# Substitutions in a minibinder against a thioredoxin-like fold protein

The target is a thioredoxin-like fold domain-containing protein from an Anaerolineae bacterium.

Target sequence: MLQVKVLGSGCPNCKRLEAETRAALDAAHIAYELEKVTDFDQIAAFGVLSTPGLVMNGKVVSSGKIPARSRITEWAKEIEAVTE

Starting binder sequence: SSGEERRRIRRMRRLLEFARKLIRRAREIVRRGADNIPENAESFLETLREYLEKFREELRRIPRLRRQIEEIIRNLEEVIRELREVMRAQ

Backbone model:
Amino acid sequence: MLQVKVLGSGCPNCKRLEAETRAALDAAHIAYELEKVTDFDQIAAFGVLSTPGLVMNGKVVSSGKIPARSRITEWAKEIEAVTE
Amino acid sequence: SSGEERRRIRRMRRLLEFARKLIRRAREIVRRGADNIPENAESFLETLREYLEKFREELRRIPRLRRQIEEIIRNLEEVIRELREVMRAQ
């Protein structure tokens, strides 16, 4: 099961990233759990200099933007293939 | 309790260290100038503002680190102004 984290203070872009990520993974029928990380200390620990950040199985795949849904799906599939 | 206070101080020290990374990155962008503004510069600027606000909130809560927090606040205010100026010149 893919472990997804959305990093950010809960700003509009952070909410948009969460929505786009859920939509992409749902449409691709990828099983996932998604956590919103809003604590500054935890966000800093990921080393993300620009929020929102997208993390999949501990790997930062995007920061400072809202990627296209097709890119989100590609990253999820690549990461599952490696960690399986 | 003193355990909770020690934990809060350790978390703030880590956050201060990270803020120094943000400031160094901001200074690098400013140094490179208007022709080299990264794609995510607007998001980065917003992130700097969020950290500035966080440190302003924490200033009164952690007297032991007051001087370090004040320094970071001044530096964040400076680089935010400089980054905005470079981004306008674009």

All binding outcomes here are computed from predicted structures, and neither the outcomes nor the structures are measured.

## Round 1: F18E and E50F

Binder F18, in helix 1, packs against target A44, G47 and L49, while binder E50, in helix 2, hydrogen-bonds to target S9 and touches target F40. The computed result of F18E with E50F is much weaker binding than the starting design, which remains the incumbent. No reliable bound arrangement emerges. Placing a charge on a nonpolar patch and losing a hydrogen bond could both be costly, but their effects cannot be separated.

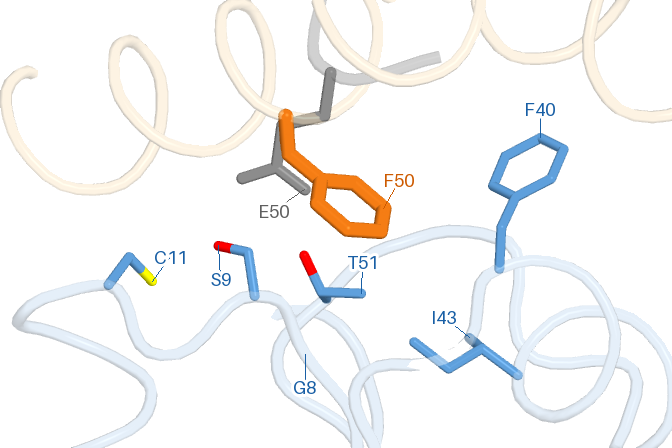
E50F near target S9, F40 and T51, with the old side chain gray, the new one orange and target residues blue. Only one of the repeated predictions is pictured each time, with dashes for its possible hydrogen bonds; the discussion ignores those that don't recur across predictions.

## Round 2: Y51F

Binder Y51, in helix 2, rests against target F40, and Y51F removes only its hydroxyl. Relative to the incumbent, the variant greatly reduces predicted binding and is set aside. The model cannot place it on the target with confidence. The known contacts do not explain so large an effect, since Y51 shows no hydrogen bond to the target.

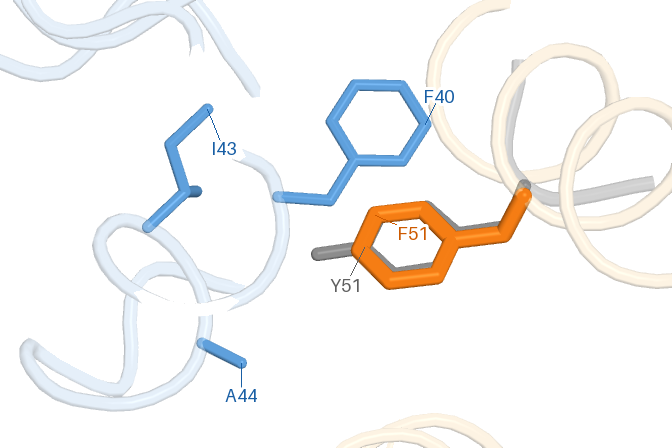
Y51F beside target F40, I43 and A44.

## Round 3: S43A

Binder S43, in helix 2, lies against target G64 and hydrogen-bonds to its backbone. S43A is predicted to leave the binder holding the target more tightly, and the variant becomes the incumbent. A43 keeps the packing on G64 without the hydrogen bond. Alanine favors a helix more than serine does and has no hydroxyl to strip of water, which may outweigh the lost bond.

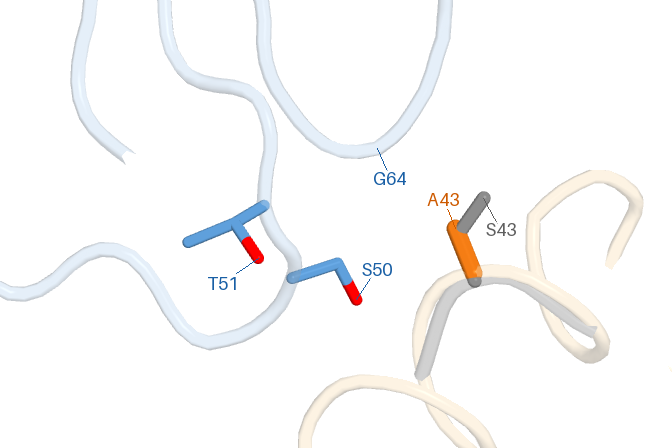
S43A beside target S50, T51 and G64.

## Round 4: F44H

Binder F44, in helix 2, packs against target L49. Swapping in F44H is expected to give about as good a binder, so the incumbent stays. H44 still touches L49 and adds hydrogen bonds to the L49 backbone and to target S50, while binder E39 gains a salt bridge with target K65. The new bonds may only just repay the cost of burying a more polar ring.

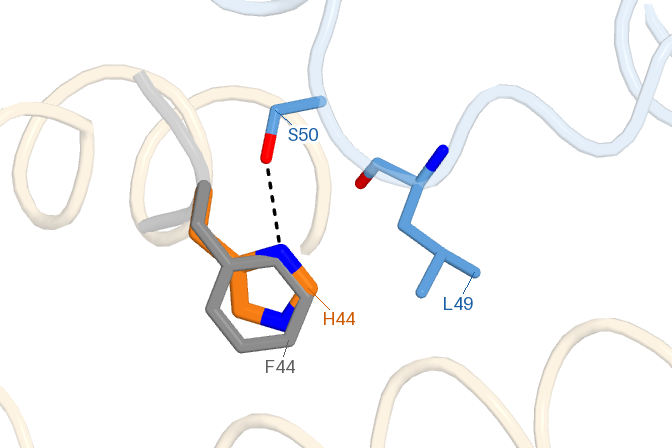
F44H beside target L49 and S50.

## Round 5: E28R

Binder E28, in helix 1, has no lasting contact with the target. The computed outcome for E28R is weaker binding, and the substitution is dropped. R28 does not engage the target either, but binder F44 loses its packing on target L49. Reversing a charge on this arginine-rich helix may disturb the binder's own arrangement and so affect the interface indirectly.

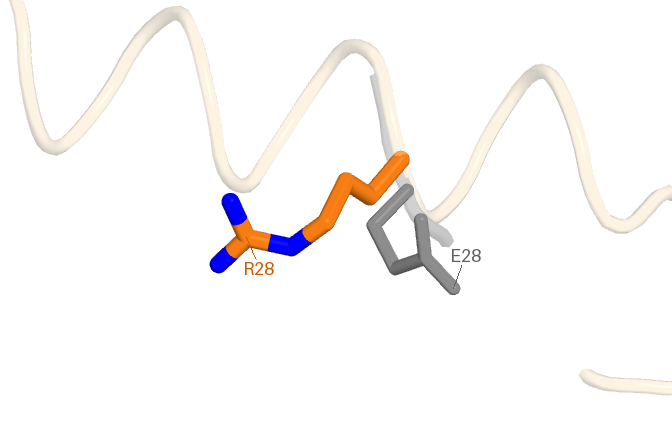
E28R, with no target residue close enough to be drawn.

## Round 6: F44H and K54F

Both positions lie in binder helix 2, where F44 touches target L49 and K54 touches target F40. Together, F44H and K54F improve predicted binding, and both join S43A in the new incumbent. H44 again hydrogen-bonds to the L49 backbone and target S50, and the salt bridge from binder E39 to target K65 returns. F54 packs on F40, plausibly a better partner for that ring than lysine. Since F44H alone is neutral, the gain points to K54F, though it may depend on H44 being present.

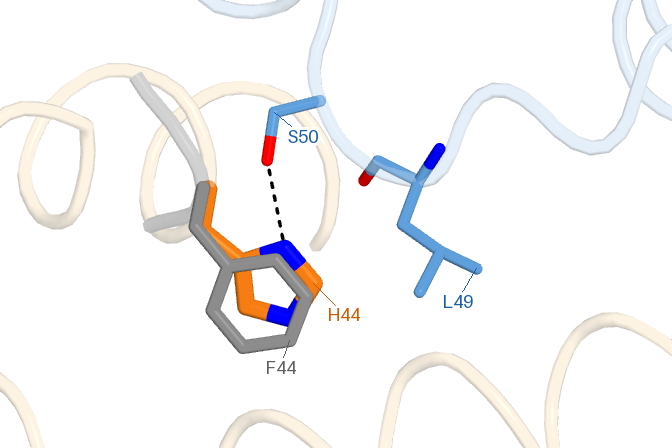
F44H beside target L49 and S50.

## Round 7: Y51F

Binder Y51 still contacts target F40, now with F54 one helical turn away. In this setting Y51F is predicted to leave the binder attached less tightly, and the incumbent is retained. F51 keeps the packing on F40, so the contacts do not account for the loss. The penalty is milder than in round 2, perhaps because the improved interface tolerates the change better.

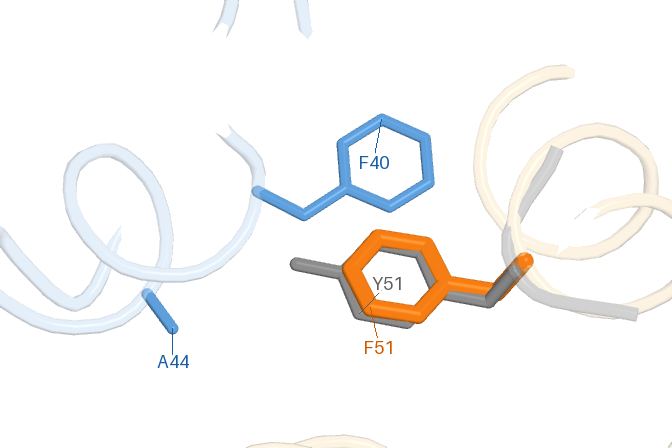
Y51F beside target F40 and A44.

## Round 8: R11I

In the incumbent, binder R11 in helix 1 forms a salt bridge with target D39 and lies against target D41. Swapping in R11I is expected to make a weaker binder, so arginine stays. I11 still touches D41 but cannot form the salt bridge. A nonpolar side chain probably suits this acidic patch less well than a long, positively charged one.

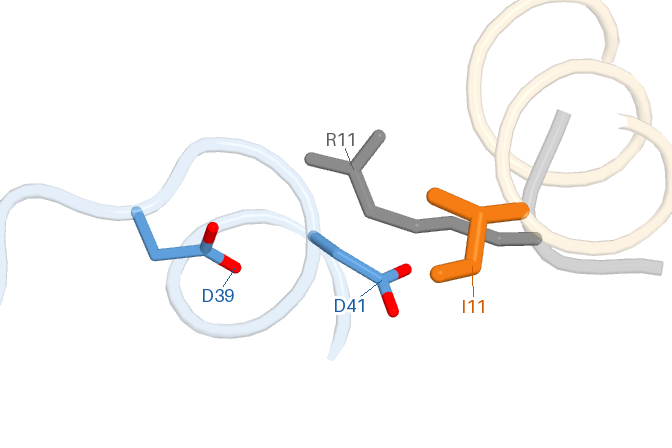
R11I beside target D39 and D41.

## Round 9: F18V

The ring of binder F18 spans target A44, G47 and L49. For F18V, the computation gives far weaker binding, and the incumbent stands. V18 only grazes A44 and L49, and binder H44 loses its hydrogen bond to the L49 backbone. Hydrophobic character alone is evidently insufficient: valine seems too short to cover the patch, and the neighboring contacts loosen too.

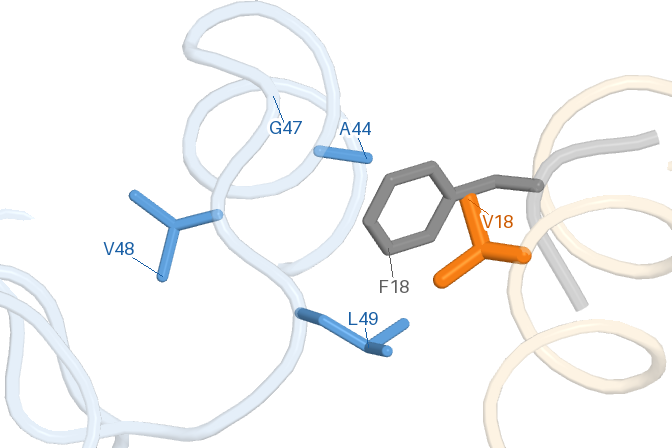
F18V beside target A44, G47, V48 and L49.

## Round 10: F18R

F18R puts a long, charged side chain in place of the binder ring that covers target A44, G47 and L49. Relative to the incumbent, it sharply reduces predicted binding and is discarded. No dependable model of the complex results. Arginine has the reach that valine lacks, but its charge is probably poorly accommodated on this largely nonpolar surface.

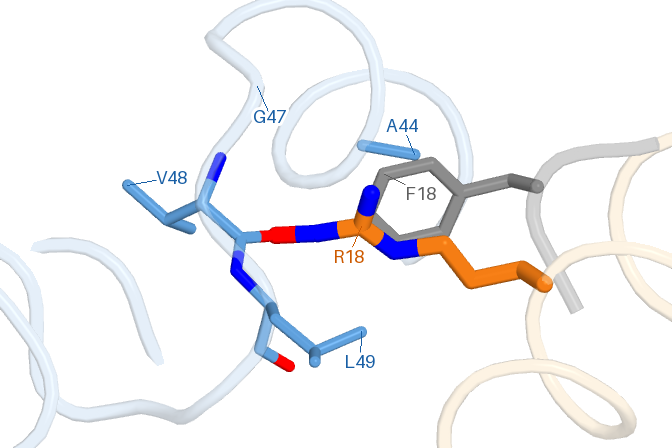
F18R beside target A44, G47, V48 and L49.

## Round 11: R14N and N40S

Binder R14, in helix 1, forms a salt bridge with target D41, and binder N40, in the loop before helix 2, packs on target G64. R14N with N40S is predicted to leave the binder far less tightly bound, and neither is kept. N14 makes no persistent target contact, and S40 only brushes target S50. Both shorter side chains give up an interaction, so either or both could be responsible.

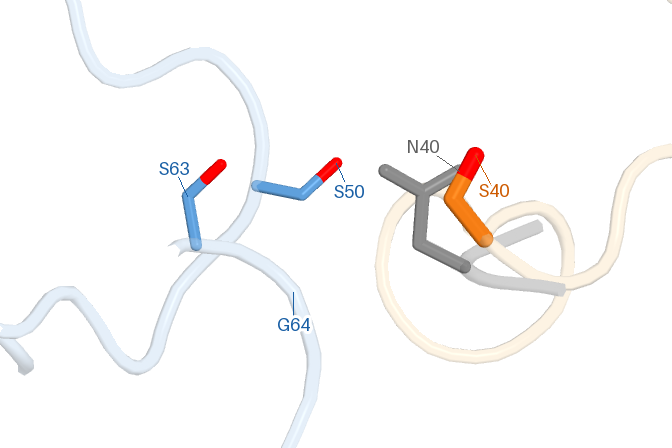
N40S near target S50, S63 and G64.

## Round 12: T47W

Binder T47, in helix 2, hydrogen-bonds to both the backbone and the side chain of target T51. Swapping in T47W is expected to produce a much weaker binder, and the incumbent is unchanged. W47 packs against target F40, I43 and T51, but the hydrogen bonds are gone. The wider contact apparently cannot replace a close polar fit, and the bulky indole may also crowd the interface.

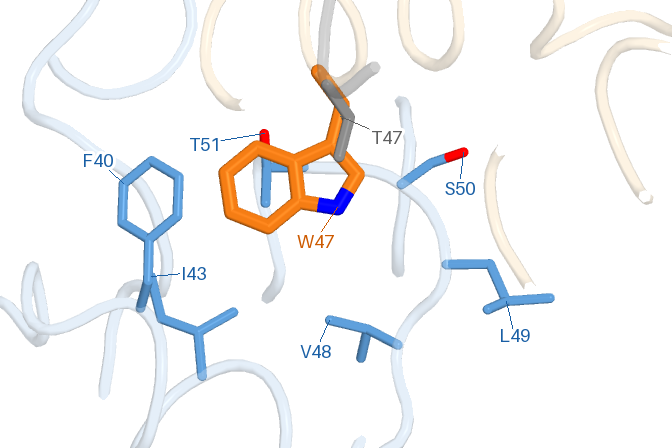
T47W beside target F40, I43, S50 and T51.

## Round 13: R64K

Binder R64 lies in a loop and has no stable contact with the target. Computed binding for R64K is essentially unaltered, and the incumbent stays. K64 likewise does not engage the target. The exchange preserves the positive charge at a position outside the interface, which probably explains its small effect.

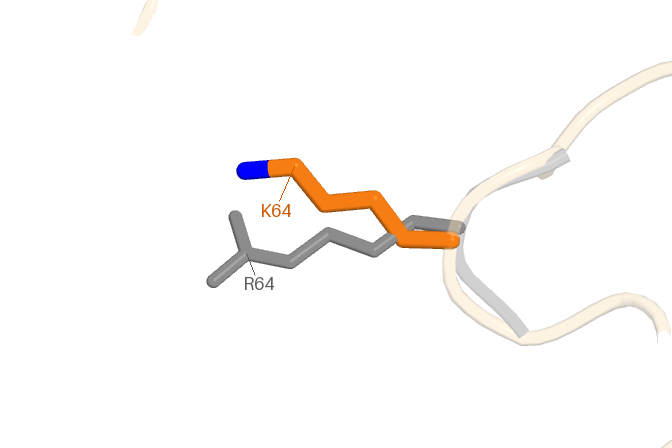
R64K, with no target residue close enough to be drawn.

## Round 14: F18Y and A43E

Binder F18 covers target A44, G47 and L49, and binder A43 sits against target G64. Combining F18Y and A43E greatly reduces predicted binding, so the pair is dropped. The variant has no confidently modelled binding mode. The tyrosine hydroxyl may lack room or a partner, and glutamate may be too large and polar to lie against G64, but neither substitution is tested alone.

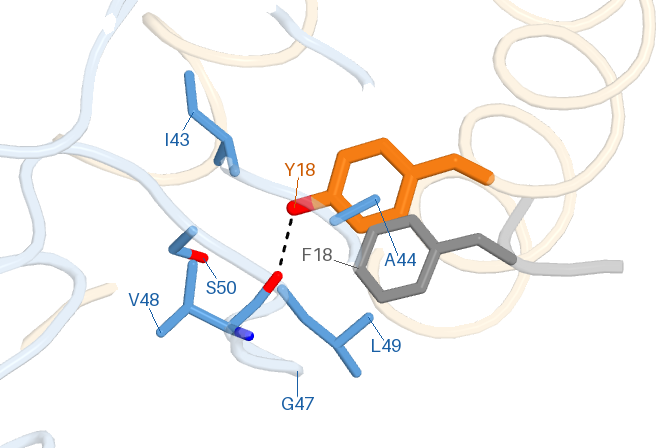
F18Y beside target A44, G47, V48 and L49.

## Round 15: N40D

Binder N40 packs on target G64 from its loop, and N40D turns its amide into a carboxylate of similar size. The substitution is predicted to leave the binder more tightly bound and is carried into the new incumbent. D40 keeps the G64 contact and also packs against and hydrogen-bonds to target S50. Binder R25 gains a hydrogen bond to S50 too. The carboxylate is a good hydrogen-bond acceptor and probably helps organize a polar network around this serine.

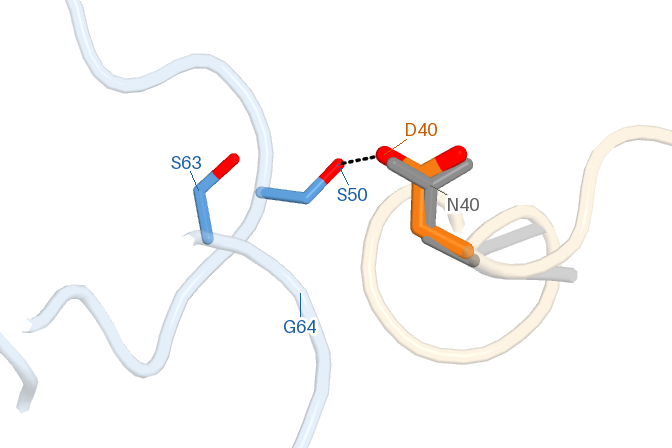
N40D beside target S50, S63 and G64.

## Round 16: Y51F and I62V

Binder Y51 packs on target F40, whereas binder I62, in a loop, has no regular target contact. Swapping in Y51F and I62V is expected to yield an equally good binder, and the incumbent is retained. F51 maintains the F40 contact, and V62 does not engage the target. The earlier Y51F penalty is absent, though this pair cannot show whether the D40 background or I62V is responsible.

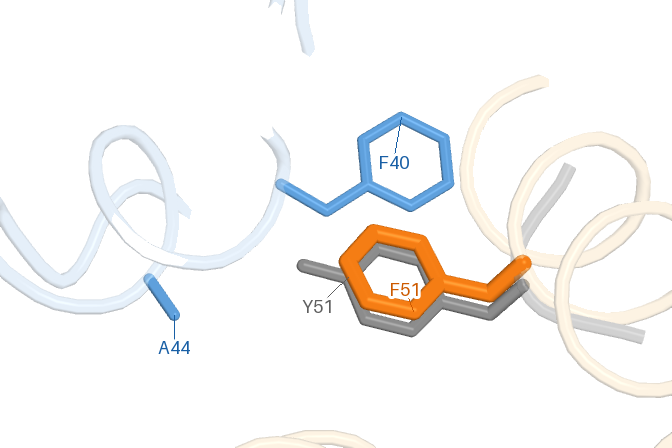
Y51F beside target F40 and A44.

## Round 17: D40H

Binder D40 hydrogen-bonds to target S50 and packs against both S50 and G64. The computed effect of D40H is much weaker binding, so aspartate stays. H40 makes only faint contact with those residues and loses the hydrogen bond, and new packing of binder T47 on S50 does not compensate. The larger, mostly uncharged ring probably cannot reproduce the fit of the compact carboxylate.

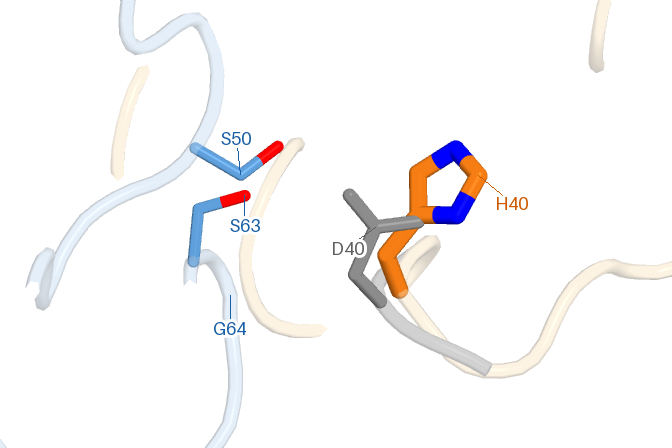
D40H near target S50, S63 and G64.

## Round 18: Y51F

Binder Y51, which contacts target F40, is now replaced on its own in the incumbent carrying D40. Y51F does essentially nothing to predicted binding and is not adopted. F51 packs on F40 as tyrosine does. The background differs from that of round 7 only by N40D, suggesting that firmer anchoring at target S50 makes the hydroxyl dispensable.

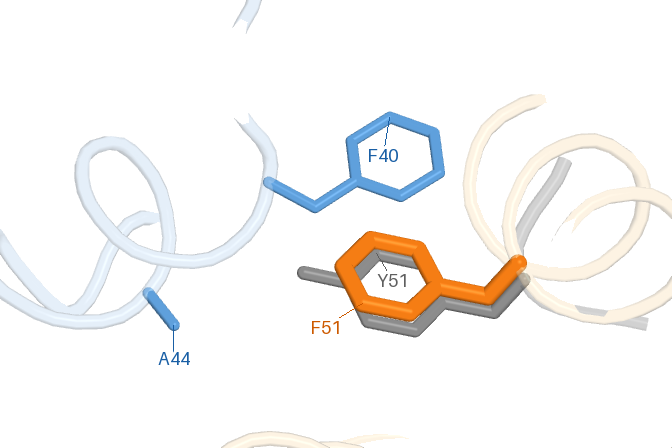
Y51F beside target F40 and A44.

## Round 19: Y51F and M87L

Binder Y51 lies against target F40, and binder M87, in helix 3, makes no sustained target contact. Y51F with M87L is predicted to leave the binder holding on about as tightly, and the incumbent stands. F51 preserves the ring packing, and L87 stays out of the interface. Given round 18, the conservative M87L exchange appears to add little.

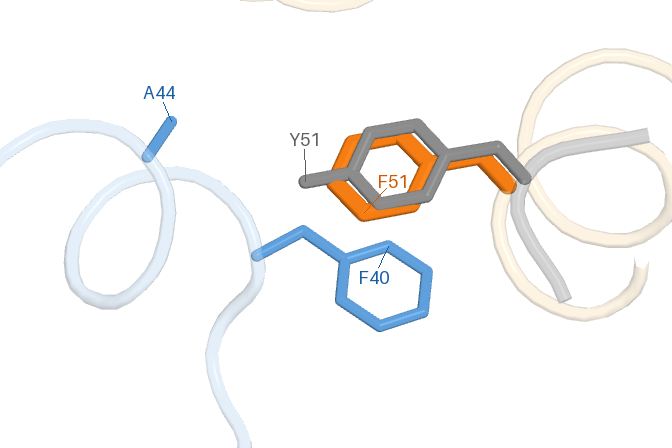
Y51F beside target F40 and A44.

## The final design

The best design is the incumbent from round 15, carrying N40D, S43A, F44H and K54F. It is predicted to bind far better than the starting design, and its interface is modelled with confidence.

Final binder sequence: SSGEERRRIRRMRRLLEFARKLIRRAREIVRRGADNIPEDAEAHLETLREYLEFFREELRRIPRLRRQIEEIIRNLEEVIRELREVMRAQ

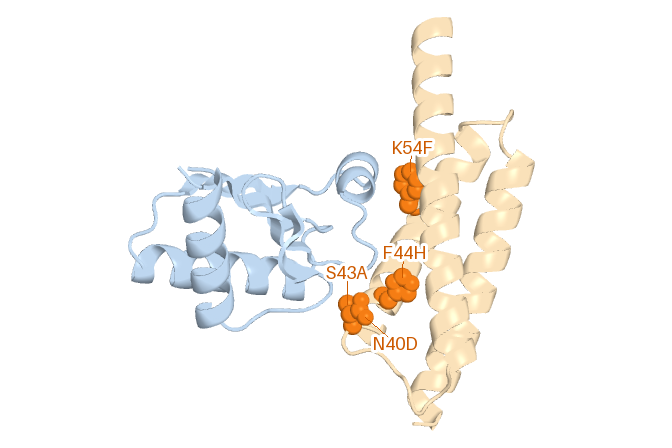
The whole final complex, with the target pale blue, the binder pale orange and side chains that differ from the start shown as orange spheres.

## What the predictions favor for this target

The predictions favor nonpolar cover on two target patches. Binder F18 spans target A44, G47 and L49, with binder L22 and R25 also resting on L49. Valine and arginine at position 18 each carry a large predicted penalty, as do the pairs containing glutamate or tyrosine. Target F40 is met by binder L15 and aromatic rings at 51 and 54. Tyrosine is the safer choice at 51, because phenylalanine matches it only in designs carrying D40.

Along the target loop from L49 to T51, the predictions favor well-fitted hydrogen-bonding groups. Binder D40 and R25 engage target S50, and binder T47 engages target T51. Binder H44 bonds to the L49 backbone and S50, although F44H alone brings no predicted gain. Binder position 43, against target G64, does better with alanine than serine.

Charged and polar contacts complete the modelled interface: binder R11 and R14 pair with target D39 and D41, binder E39 pairs with target K65, and binder E50 hydrogen-bonds to target S9. The predictions argue against giving up those arginines, introducing histidine at binder position 40 or tryptophan at 47, and reversing the charge of binder E28, even though it has no steady contact with the target.